Side-chain replacements in an antibody Fv designed against YacB

The target is the YacB protein of Gammaproteobacteria, or possibly one domain of it: MMEVFWTMLASQDRKRIREYIAEQNLMAAIELDERIGYSASSLAGQPYKGRNGRVEGTRELVIHPHFVLVYEVDSQWGKVYILRVTAWHQKFRTS

The starting design pairs a heavy and a light variable domain: VH: QVQLQESGPGLVKPSQTLSLTCSFSGFSLSDNDILAGWIRQPSGKGLEWLAYIDSDDYKYYNPSLKSRLTISKDTSKNQVSLKITSVTAADTAVYFCARYTHEGLDYWGQGTLVTVSS VL: DIQMTQSTSSLSASVGDRVTITCRASQRNIFFFAWYQQKPGKAVKLLIYYEDTLQSGVPSRFSGSGSGTDYTLTISSLQQEDFATYFCQQESFSTSTFGQGTKLEIK

Backbone model:
């Protein structure tokens, strides 16, 4: 089982997404946040289930049809780093 | 080519359980990028989303129907199923399965009519 | 839930007309917006996703626009095959809702 770590950027992405949705639909915000957490934790047992990422050295796990979780696997030390939570739609992406 | 085919009972009596199956070809339900789901349309009415299931077996249900819905999949058969318990005449509709991706519901089946009648 | 309202249930037009179909969301923070075409006896067809992105294989006379709560589908020059019912759809993450449909009929 690998250990899963959240970077500061990924945690900020997750917070921004939650706040954006919660402004108008609190239940949707809670449900998306739970899905994000569930998906990230699943990588502990299945670190390679996401596809190769658009950025070399990263992987991407679809956590919702419109959102992806960008991560990196450090197999030598048994760690998964959650790097970003991003969207397919450009209006929701951060740089 | 991507194809979706619904299979259902045609006629169901009130209070029974309605069971539907969708068979997929041209793609795999194990693809991380793809969800499968169910939408229904009562005669002369609009579309009502019922449920989605993803490659990770995470399930999304219409909140107004959640207590009566069960979605499941059999990846070895490339099939998704839906059950609706305690049916009434309000559940009479054409039932569609569809593929769901970041582009939306990009492929739909032809639909199967289910009539709930005594 | 976010409600999607298509204020016009039926619209009459002639071949060659410019047609606009509207859809209004009850709230502004939706993740996903799409337009679908339904014809009797045919599978439902995705036309437009993410407000204005044309699905592959859809004729360029179709276009979408809008943001927040107000969305439109435009057919720039109506063709015989475009007579159908058009549905809008939103997704706010865990729920998906459709408008009630706008039937486009021959005038």
């Amino acid at each position: 089982m690998m250990e899963v770590f959240w970077t500061m950027l990924a945690s900020q992405d997750r917070k921004r997404i939650r706040e954006y949705i919660a402004e108008q639909n609190l239940m949707a915000a809670i449900e998306l946040d739970e899905r994000i957490g569930y998906s990230a934790s699943s990588l502990a047992g299945q670190p390679y289930k996401g596809r190769n990422g658009r950025v070399e050295g990263t992987r991407e796990l679809v956590i919702h049809p419109h959102f992806v979780l960008v991560y990196e696997v450090d197999s030598q030390w048994g760690k998964v780093y959650i790097l970003r939570v991003t969207a397919w739609h450009q209006k929701f992406r951060t740089s | 080519q991507v194809q979706l085919q619904e299979s259902g009972p045609g006629l169901v009596k009130p209070s029974q359980t309605l069971s539907l199956t969708c068979s997929f070809s041209g793609f795999s339900l194990s693809d991380n990028d793809i969800l499968a789901g169910w939408i229904r349309q009562p005669s002369g009415k609009g579309l009502e989303w019922l449920a989605y299931i993803d490659s990770d077996d995470y399930k999304y249900y219409n909140p107004s129907l959640k207590s009566r819905l069960t979605i499941s999949k059999d990846t070895s058969k490339n099939q998704v199923s839906l059950k609706i318990t305690s049916v009434t005449a309000a559940d009479t509709a054409v039932y569609f399965c569809a593929r769901y991706t970041h582009e939306g519901l990009d492929y739909w089946g032809q639909g199967t009519l289910v009539t709930v009648s005594s | 839930d976010i409600q999607m309202t298509q204020s016009t249930s039926s619209l009459s037009a002639s071949v060659g007309d410019r047609v606009t179909i509207t859809c209004r969301a009850s709230q502004r923070n939706i993740f996903f917006f799409a337009w679908y075409q339904q014809k009797p006896g045919k599978a439902v067809k995705l036309l437009i996703y993410y407000e204005d992105t044309l699905q592959s294989g859809v004729p360029s006379r179709f276009s979408g626009s809008g943001s927040g709560t107000d969305y439109t589908l435009t057919i720039s020059s109506l063709q015989q095959e475009d007579f159908a019912t058009y549905f809008c759809q939103q997704e706010s993450f865990s729920t998906s809702t459709f408008g009630q449909g706008t039937k486009l009929e021959i005038k």

The site combines a helical face (Y20, I21, Q24, A28, L32, R35), a strand and turn from E60 to F67, a basic loop bearing K49 and R51, and a loop bearing W88, H89, K91 and F92. Binder residues are always marked heavy or light, and all others are the target's. Numbering is sequential along each chain and follows no antibody scheme. All structures and changes in binding described here are computed, and none is measured.

The first design replaces N with L at heavy position 32, H with W at heavy 102 and F with V at light 31. The asparagine hydrogen-bonds to the V62 backbone, the histidine lies against W88, and the phenylalanine sits among Y20, I21, L32, F67 and F92. Predicted affinity hardly moves, so the starting design remains the parent sequence, the base for further replacements. Leucine makes little contact, tryptophan keeps W88, and valine reaches only Y20 and F67. New light-chain contacts with Y20 and Q24 may compensate.

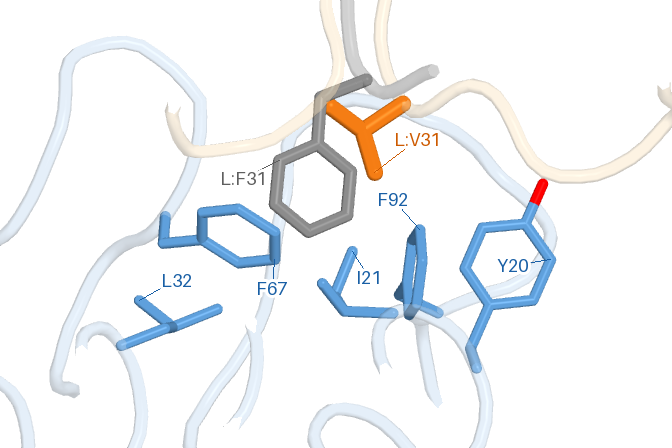
F to V at light position 31 near Y20, L32 and F67, with the old side chain gray, the new orange and target residues blue. Each close-up shows one of several predicted models, with close polar atoms joined by dashes; the text follows the consensus of the predictions, so the two can differ.

Next come Q to H at light position 27, which grazes Q24 and N25, and S to I at light 94, which hydrogen-bonds to E31. The calculation has no preference, and neither is kept. Isoleucine rests on A28 and E31, perhaps an even trade for the bond.

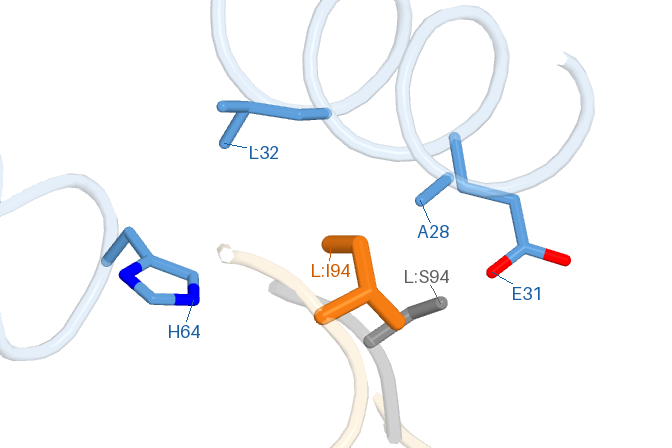
S to I at light position 94, beside A28 and E31.

The third design changes D to Q at heavy position 54, a salt-bridge partner of R35, and F to M at light 31, in its hydrophobic cluster. It also changes F to H at light 93, which touches E31, L32, R35 and H64. Binding is expected to be much the same, and the parent sequence stands. Glutamine hydrogen-bonds to R35, methionine retains most of the cluster, and histidine contacts I21, A28 and L32, so each seems a passable substitute.

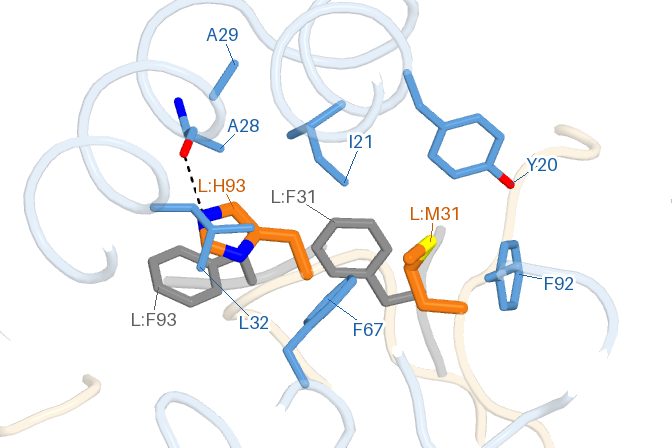
F to H at light position 93 and F to M at light 31, with I21, L32 and F67.

In the heavy chain, L to F at position 35 alters a contact with P65, and Y to F at position 58 alters contacts with R35 and Y38. Predicted affinity stays level, and both are dropped. Heavy F35 adds V62 and H64 to no evident net benefit, while heavy F58 keeps both neighbours without a hydroxyl.

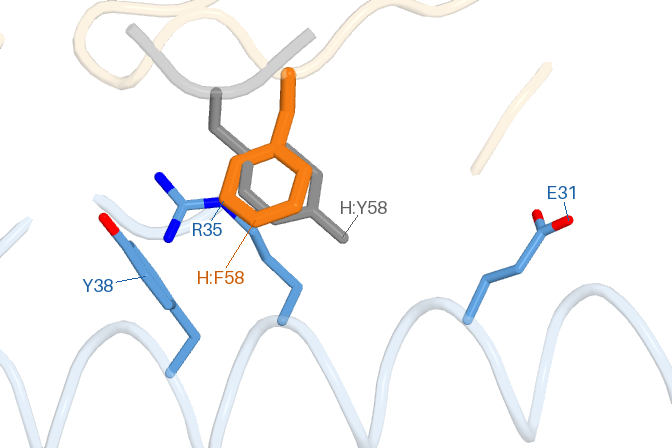
Y to F at heavy position 58, beside R35 and Y38.

The fifth design combines D to G at heavy position 56 with Y to S at light 50. The aspartate pairs with K49, and the tyrosine hydrogen-bonds to H66 while touching W88 and H89. This design is expected to be a stronger binder and becomes the parent sequence. The Fv shifts, serine bonds to the H89 backbone, and heavy L35 reaches W88, while glycine makes no lasting contact. Removing the ring may let this target loop settle differently, although the two replacements cannot be separated.

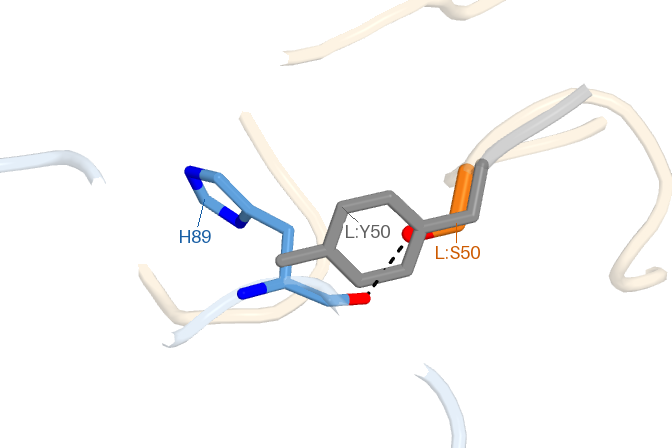
Y to S at light position 50 near H89, with the old binder overlaid on the new pose.

Reversing that serine, S to Y at light position 50, is then combined with Y to R at heavy 60, which contacts R35, H64 and P65, and S to N at light 94, now without a steady partner. Predicted affinity falls sharply, and the design is discarded. The pose moves again: tyrosine regains H66 and asparagine bonds to E31, but arginine holds nothing and heavy N32 loses V62. Both restored bulk and lost packing are plausible causes.

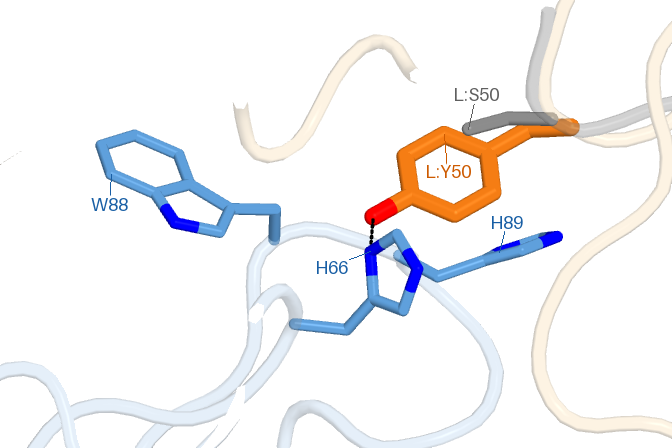
S to Y at light position 50 near H66, W88 and H89, with the old binder overlaid on the new pose.

Three heavy-chain replacements follow: D to L at position 54, G to D at 56 and E to K at 103. The aspartate now only brushes R35, the glycine has no partner, and the glutamate grazes H89. The calculation favors the combination, which is carried forward. Leucine lies on I63 and H64, the restored aspartate forms a salt bridge with R35, and lysine remains peripheral. Heavy CDR2 appears to divide its work better, with a nonpolar group against the strand and a charge within reach of the arginine.

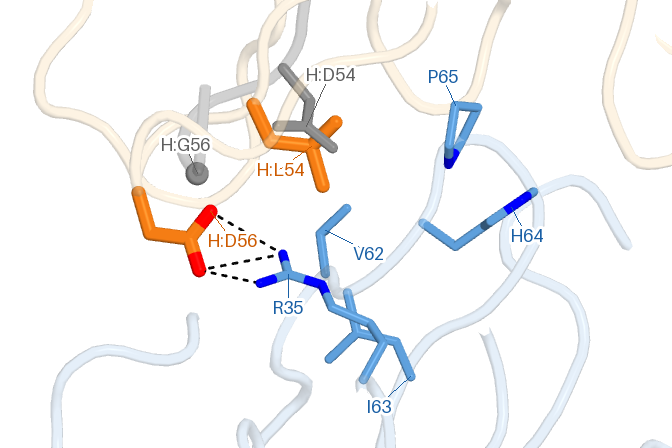
D to L at heavy position 54 and G to D at heavy 56, with R35, I63 and H64.

The eighth design changes Y to F at heavy position 100, T to E at heavy 101 and N to Y at light 29. Heavy Y100 touches W88 and hydrogen-bonds to H89 and the P65 backbone; the threonine skims W88 and H89, and the asparagine bonds to Y20. By the model, it is far less likely to bind, and it is set aside. Phenylalanine contacts P65 and H66 with neither bond, glutamate finds no partner, and light Y29 lies on Q24. Lost hydrogen bonds probably contribute.

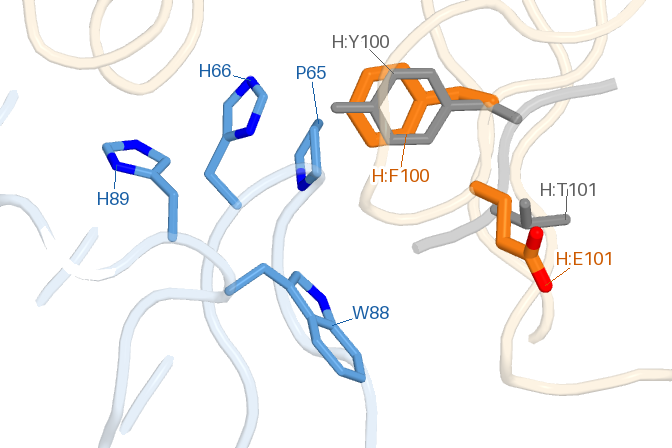
Y to F at heavy position 100 and T to E at heavy 101, with P65, W88 and H89.

H to M at heavy position 102 and S to H at light 50 replace two residues that hydrogen-bond with H89, the first also resting on W88. The pair is strongly disfavored by the calculation and is not kept. Methionine retains W88 and light H50 touches H89, but both bonds vanish and heavy Y100 loses W88 and H89. A ring at light 50 may crowd this loop.

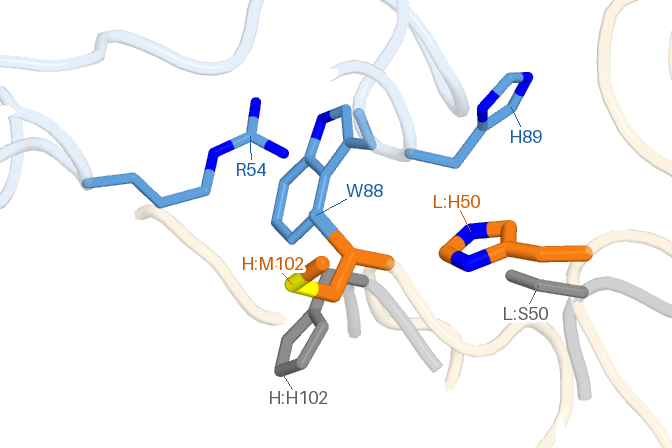
H to M at heavy position 102 and S to H at light 50, near W88 and H89.

The tenth design changes N to F at heavy position 32, the partner of the V62 backbone, and F to R at light 93, now surrounded by I21, A28, L32, H64 and F67. A much weaker binder is expected, so the parent sequence stays. Heavy F32 touches K49 and L61 but cannot supply the side-chain hydrogen bond. Arginine turns toward Y20 and Q24, presumably because the largely nonpolar pocket accommodates charge poorly.

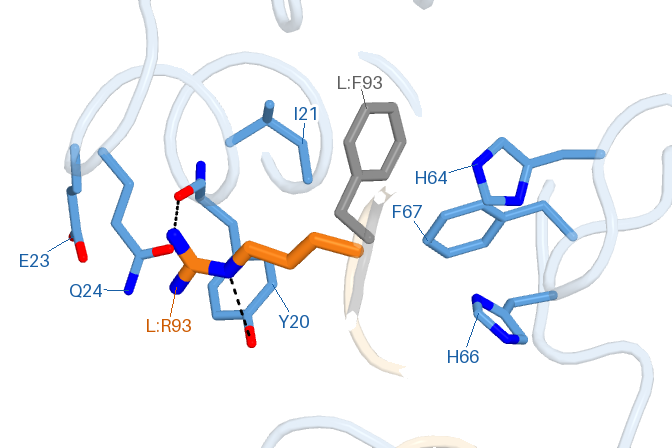
F to R at light position 93, with Y20, I21, Q24 and F67.

D to E at heavy position 33 lengthens a salt-bridge partner of R51, while S to T at light 50 adds a methyl to the residue bonded to the H89 backbone. Predicted affinity is essentially unchanged, and neither is adopted here. Glutamate preserves the bridge, heavy D31 also pairs with R51, and threonine lies against H89, suggesting that similar chemistry suffices.

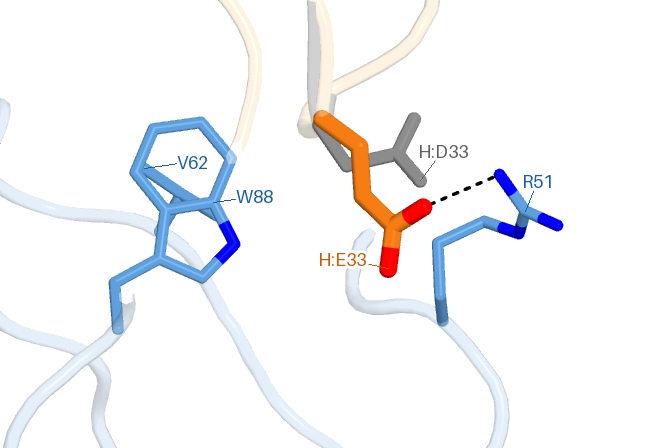
D to E at heavy position 33, beside R51 and V62.

Three heavy-chain tyrosines are varied next: Y to F at position 58, against R35; Y to F at 60, against H64 and P65; and Y to W at 100, among P65, W88 and H89. The calculation disfavors this design, which is dropped. Both phenylalanines keep their neighbours. Tryptophan adds H66 but lacks the bond to H89, and heavy N32 loses its bond to V62; either loss could matter.

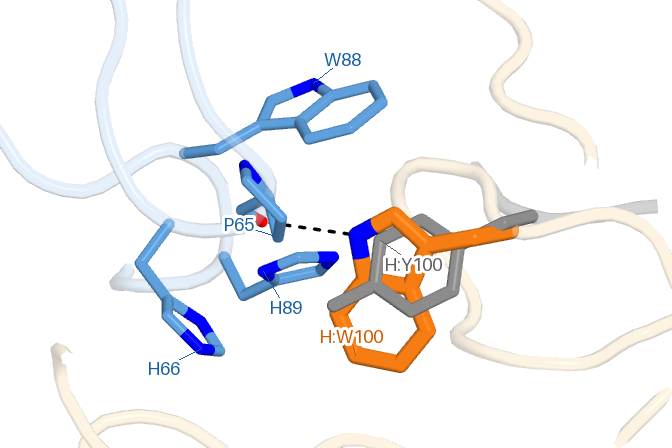
Y to W at heavy position 100, with P65, H66, W88 and H89.

The thirteenth design pairs Y to L at heavy position 60, over H64 and P65, with S to T at light 50, bonded to the H89 backbone. Predicted affinity rises, and both enter the parent sequence. Leucine touches only P65, while threonine meets H89 and K91. The earlier neutral design containing this threonine hints that leucine matters, but the contacts do not readily explain the gain.

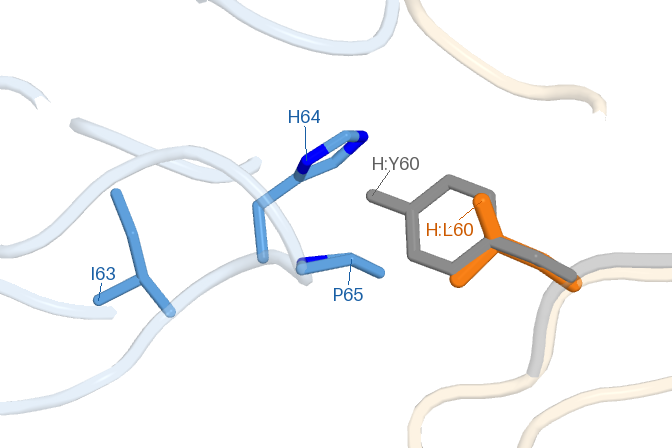
Y to L at heavy position 60, beside H64 and P65.

Another design changes Y to P at heavy position 100, R to N at light 28 and F to W at light 31. The tyrosine spans P65, W88 and H89, the arginine has no steady contact, and the phenylalanine touches Y20, I21, H66, F67 and F92. By the model, binding becomes far less likely, and all three are rejected. In a shifted pose, proline holds nothing, asparagine grazes Y20, and tryptophan extends to A87 and H89. Losing the central tyrosine probably outweighs any added packing.

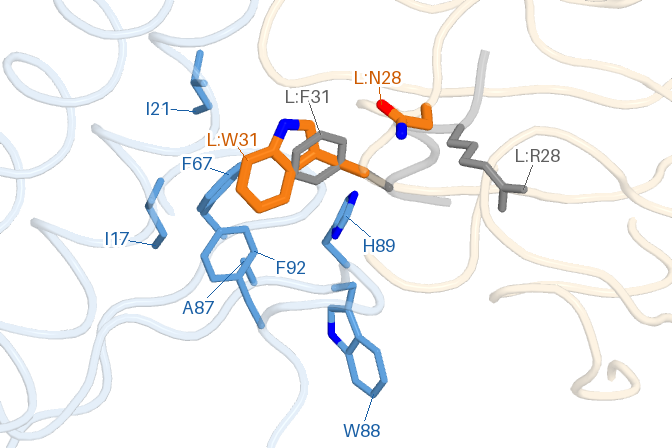
F to W at light position 31 and R to N at light 28, with I21, F67 and F92.

L to Y at heavy position 60 restores the ring beside P65, together with I to S at light 30, which has no stable target contact. Predicted affinity falls, leaving the parent sequence in place. Tyrosine recovers H64, and serine just reaches F92. The extra contacts do not account for the decline, which is consistent with a preference for leucine but could also reflect a structural role for the isoleucine.

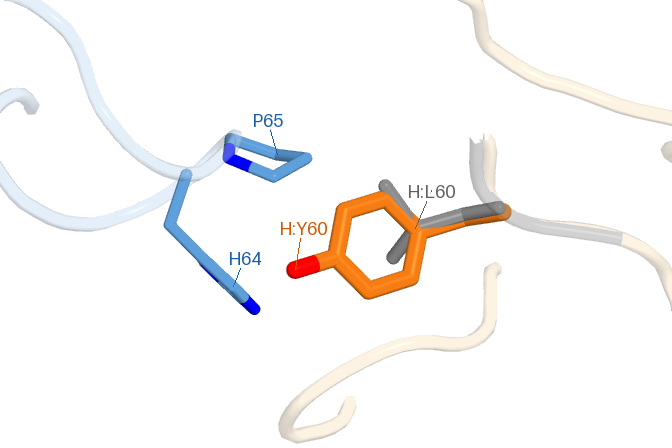
L to Y at heavy position 60, beside H64 and P65.

The sixteenth design changes N to S at heavy position 32, which contacts L61 and bonds to the V62 backbone, and L to D at heavy 54, which covers I63 and H64. It is expected to be a far weaker binder and is abandoned. No reliable arrangement of the complex emerges, so new contacts cannot be assigned. Weakening two holds on the same strand may be responsible.

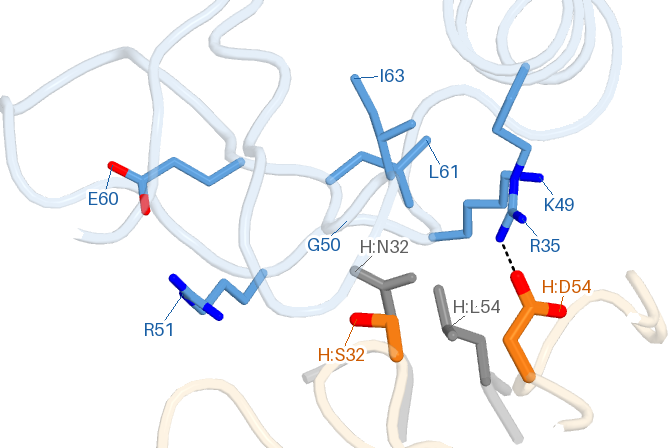
N to S at heavy position 32 and L to D at heavy 54, with R35, L61 and I63.

D to N at heavy position 33 neutralizes a partner of R51, and F to Y at light 31 adds a hydroxyl amid Y20, I21, H66, F67 and F92. The result is disfavored by the calculation and is not retained. Asparagine touches R51 and V62 without a salt bridge, and tyrosine loses Y20. The missing charge or the added polarity could be the cost.

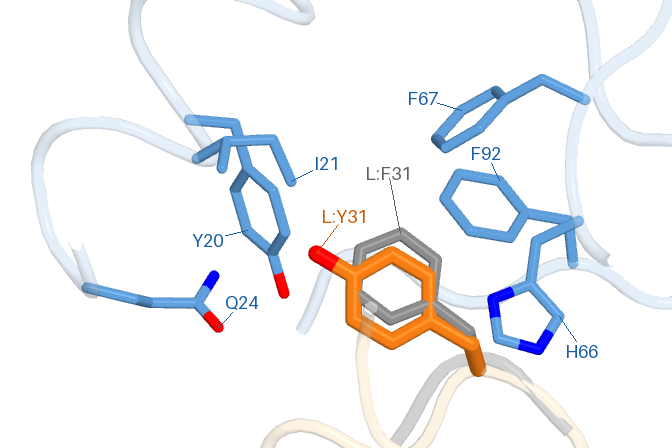
F to Y at light position 31, with Y20, I21, F67 and F92.

D to I at heavy position 31 replaces the other partner of R51, alongside Y to L at heavy 58, which rests on R35. Predicted affinity drops steeply, and the parent sequence is unchanged. Isoleucine makes no stable contact, and although leucine still touches R35, heavy D56 loses its bridge to that arginine. The loss of charge pairing at both arginines is the likely reason.

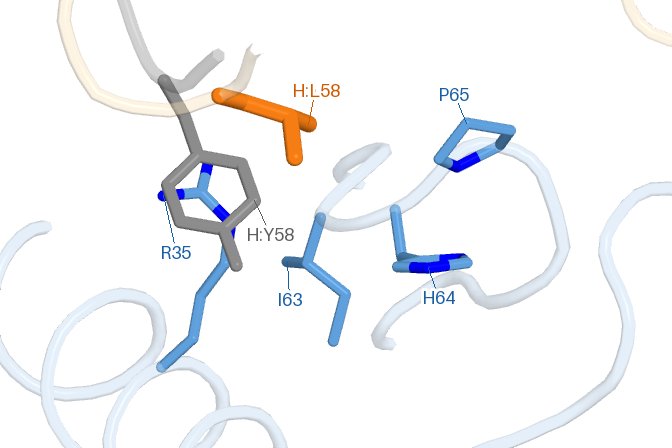
Y to L at heavy position 58, near R35 and H64.

The best design overall is the thirteenth, which is expected to be a far stronger binder than the start. It carries D to L at heavy position 54, Y to L at heavy 60, E to K at heavy 103 and Y to T at light 50.

Its sequence is: VH: QVQLQESGPGLVKPSQTLSLTCSFSGFSLSDNDILAGWIRQPSGKGLEWLAYILSDDYKLYNPSLKSRLTISKDTSKNQVSLKITSVTAADTAVYFCARYTHKGLDYWGQGTLVTVSS VL: DIQMTQSTSSLSASVGDRVTITCRASQRNIFFFAWYQQKPGKAVKLLIYTEDTLQSGVPSRFSGSGSGTDYTLTISSLQQEDFATYFCQQESFSTSTFGQGTKLEIK

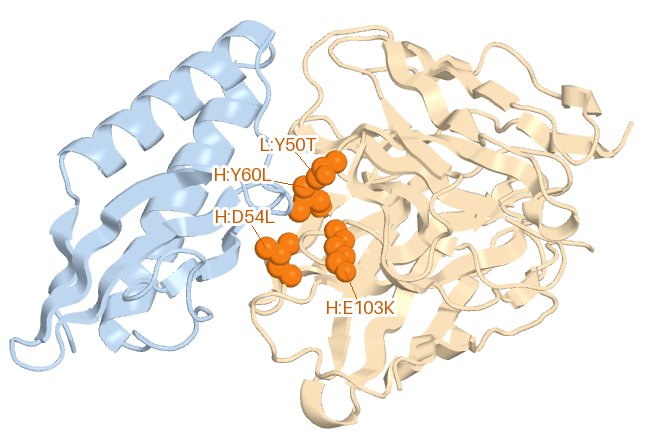
The final complex, with the target pale blue, the binder pale orange and side chains that differ from the start as orange spheres.

Because replacements always came in groups, preferences at single positions remain inferences. The predictions favor acidic residues at heavy 31 and 33, facing R51, and at heavy 56, facing R35 beside an aromatic ring at heavy 58. Along the strand and turn, they favor asparagine at heavy 32 for the V62 backbone and leucines at heavy 54 and 60 over I63 to P65. The loop bearing W88 and H89 is best met by heavy Y100 and heavy H102, with a small serine or threonine at light 50. Phenylalanines at light 31 and 93 suit the hydrophobic surface around I21 and F67, although some uncharged substitutes are tolerated in the starting design.

The replacements to avoid, by the same predictions, are those that put a ring at light 50, place arginine at light 93 or heavy 60, remove the acids facing R51, or give up the tyrosine at heavy 100. A larger side chain or a wider set of contacts does not by itself raise predicted affinity at this site.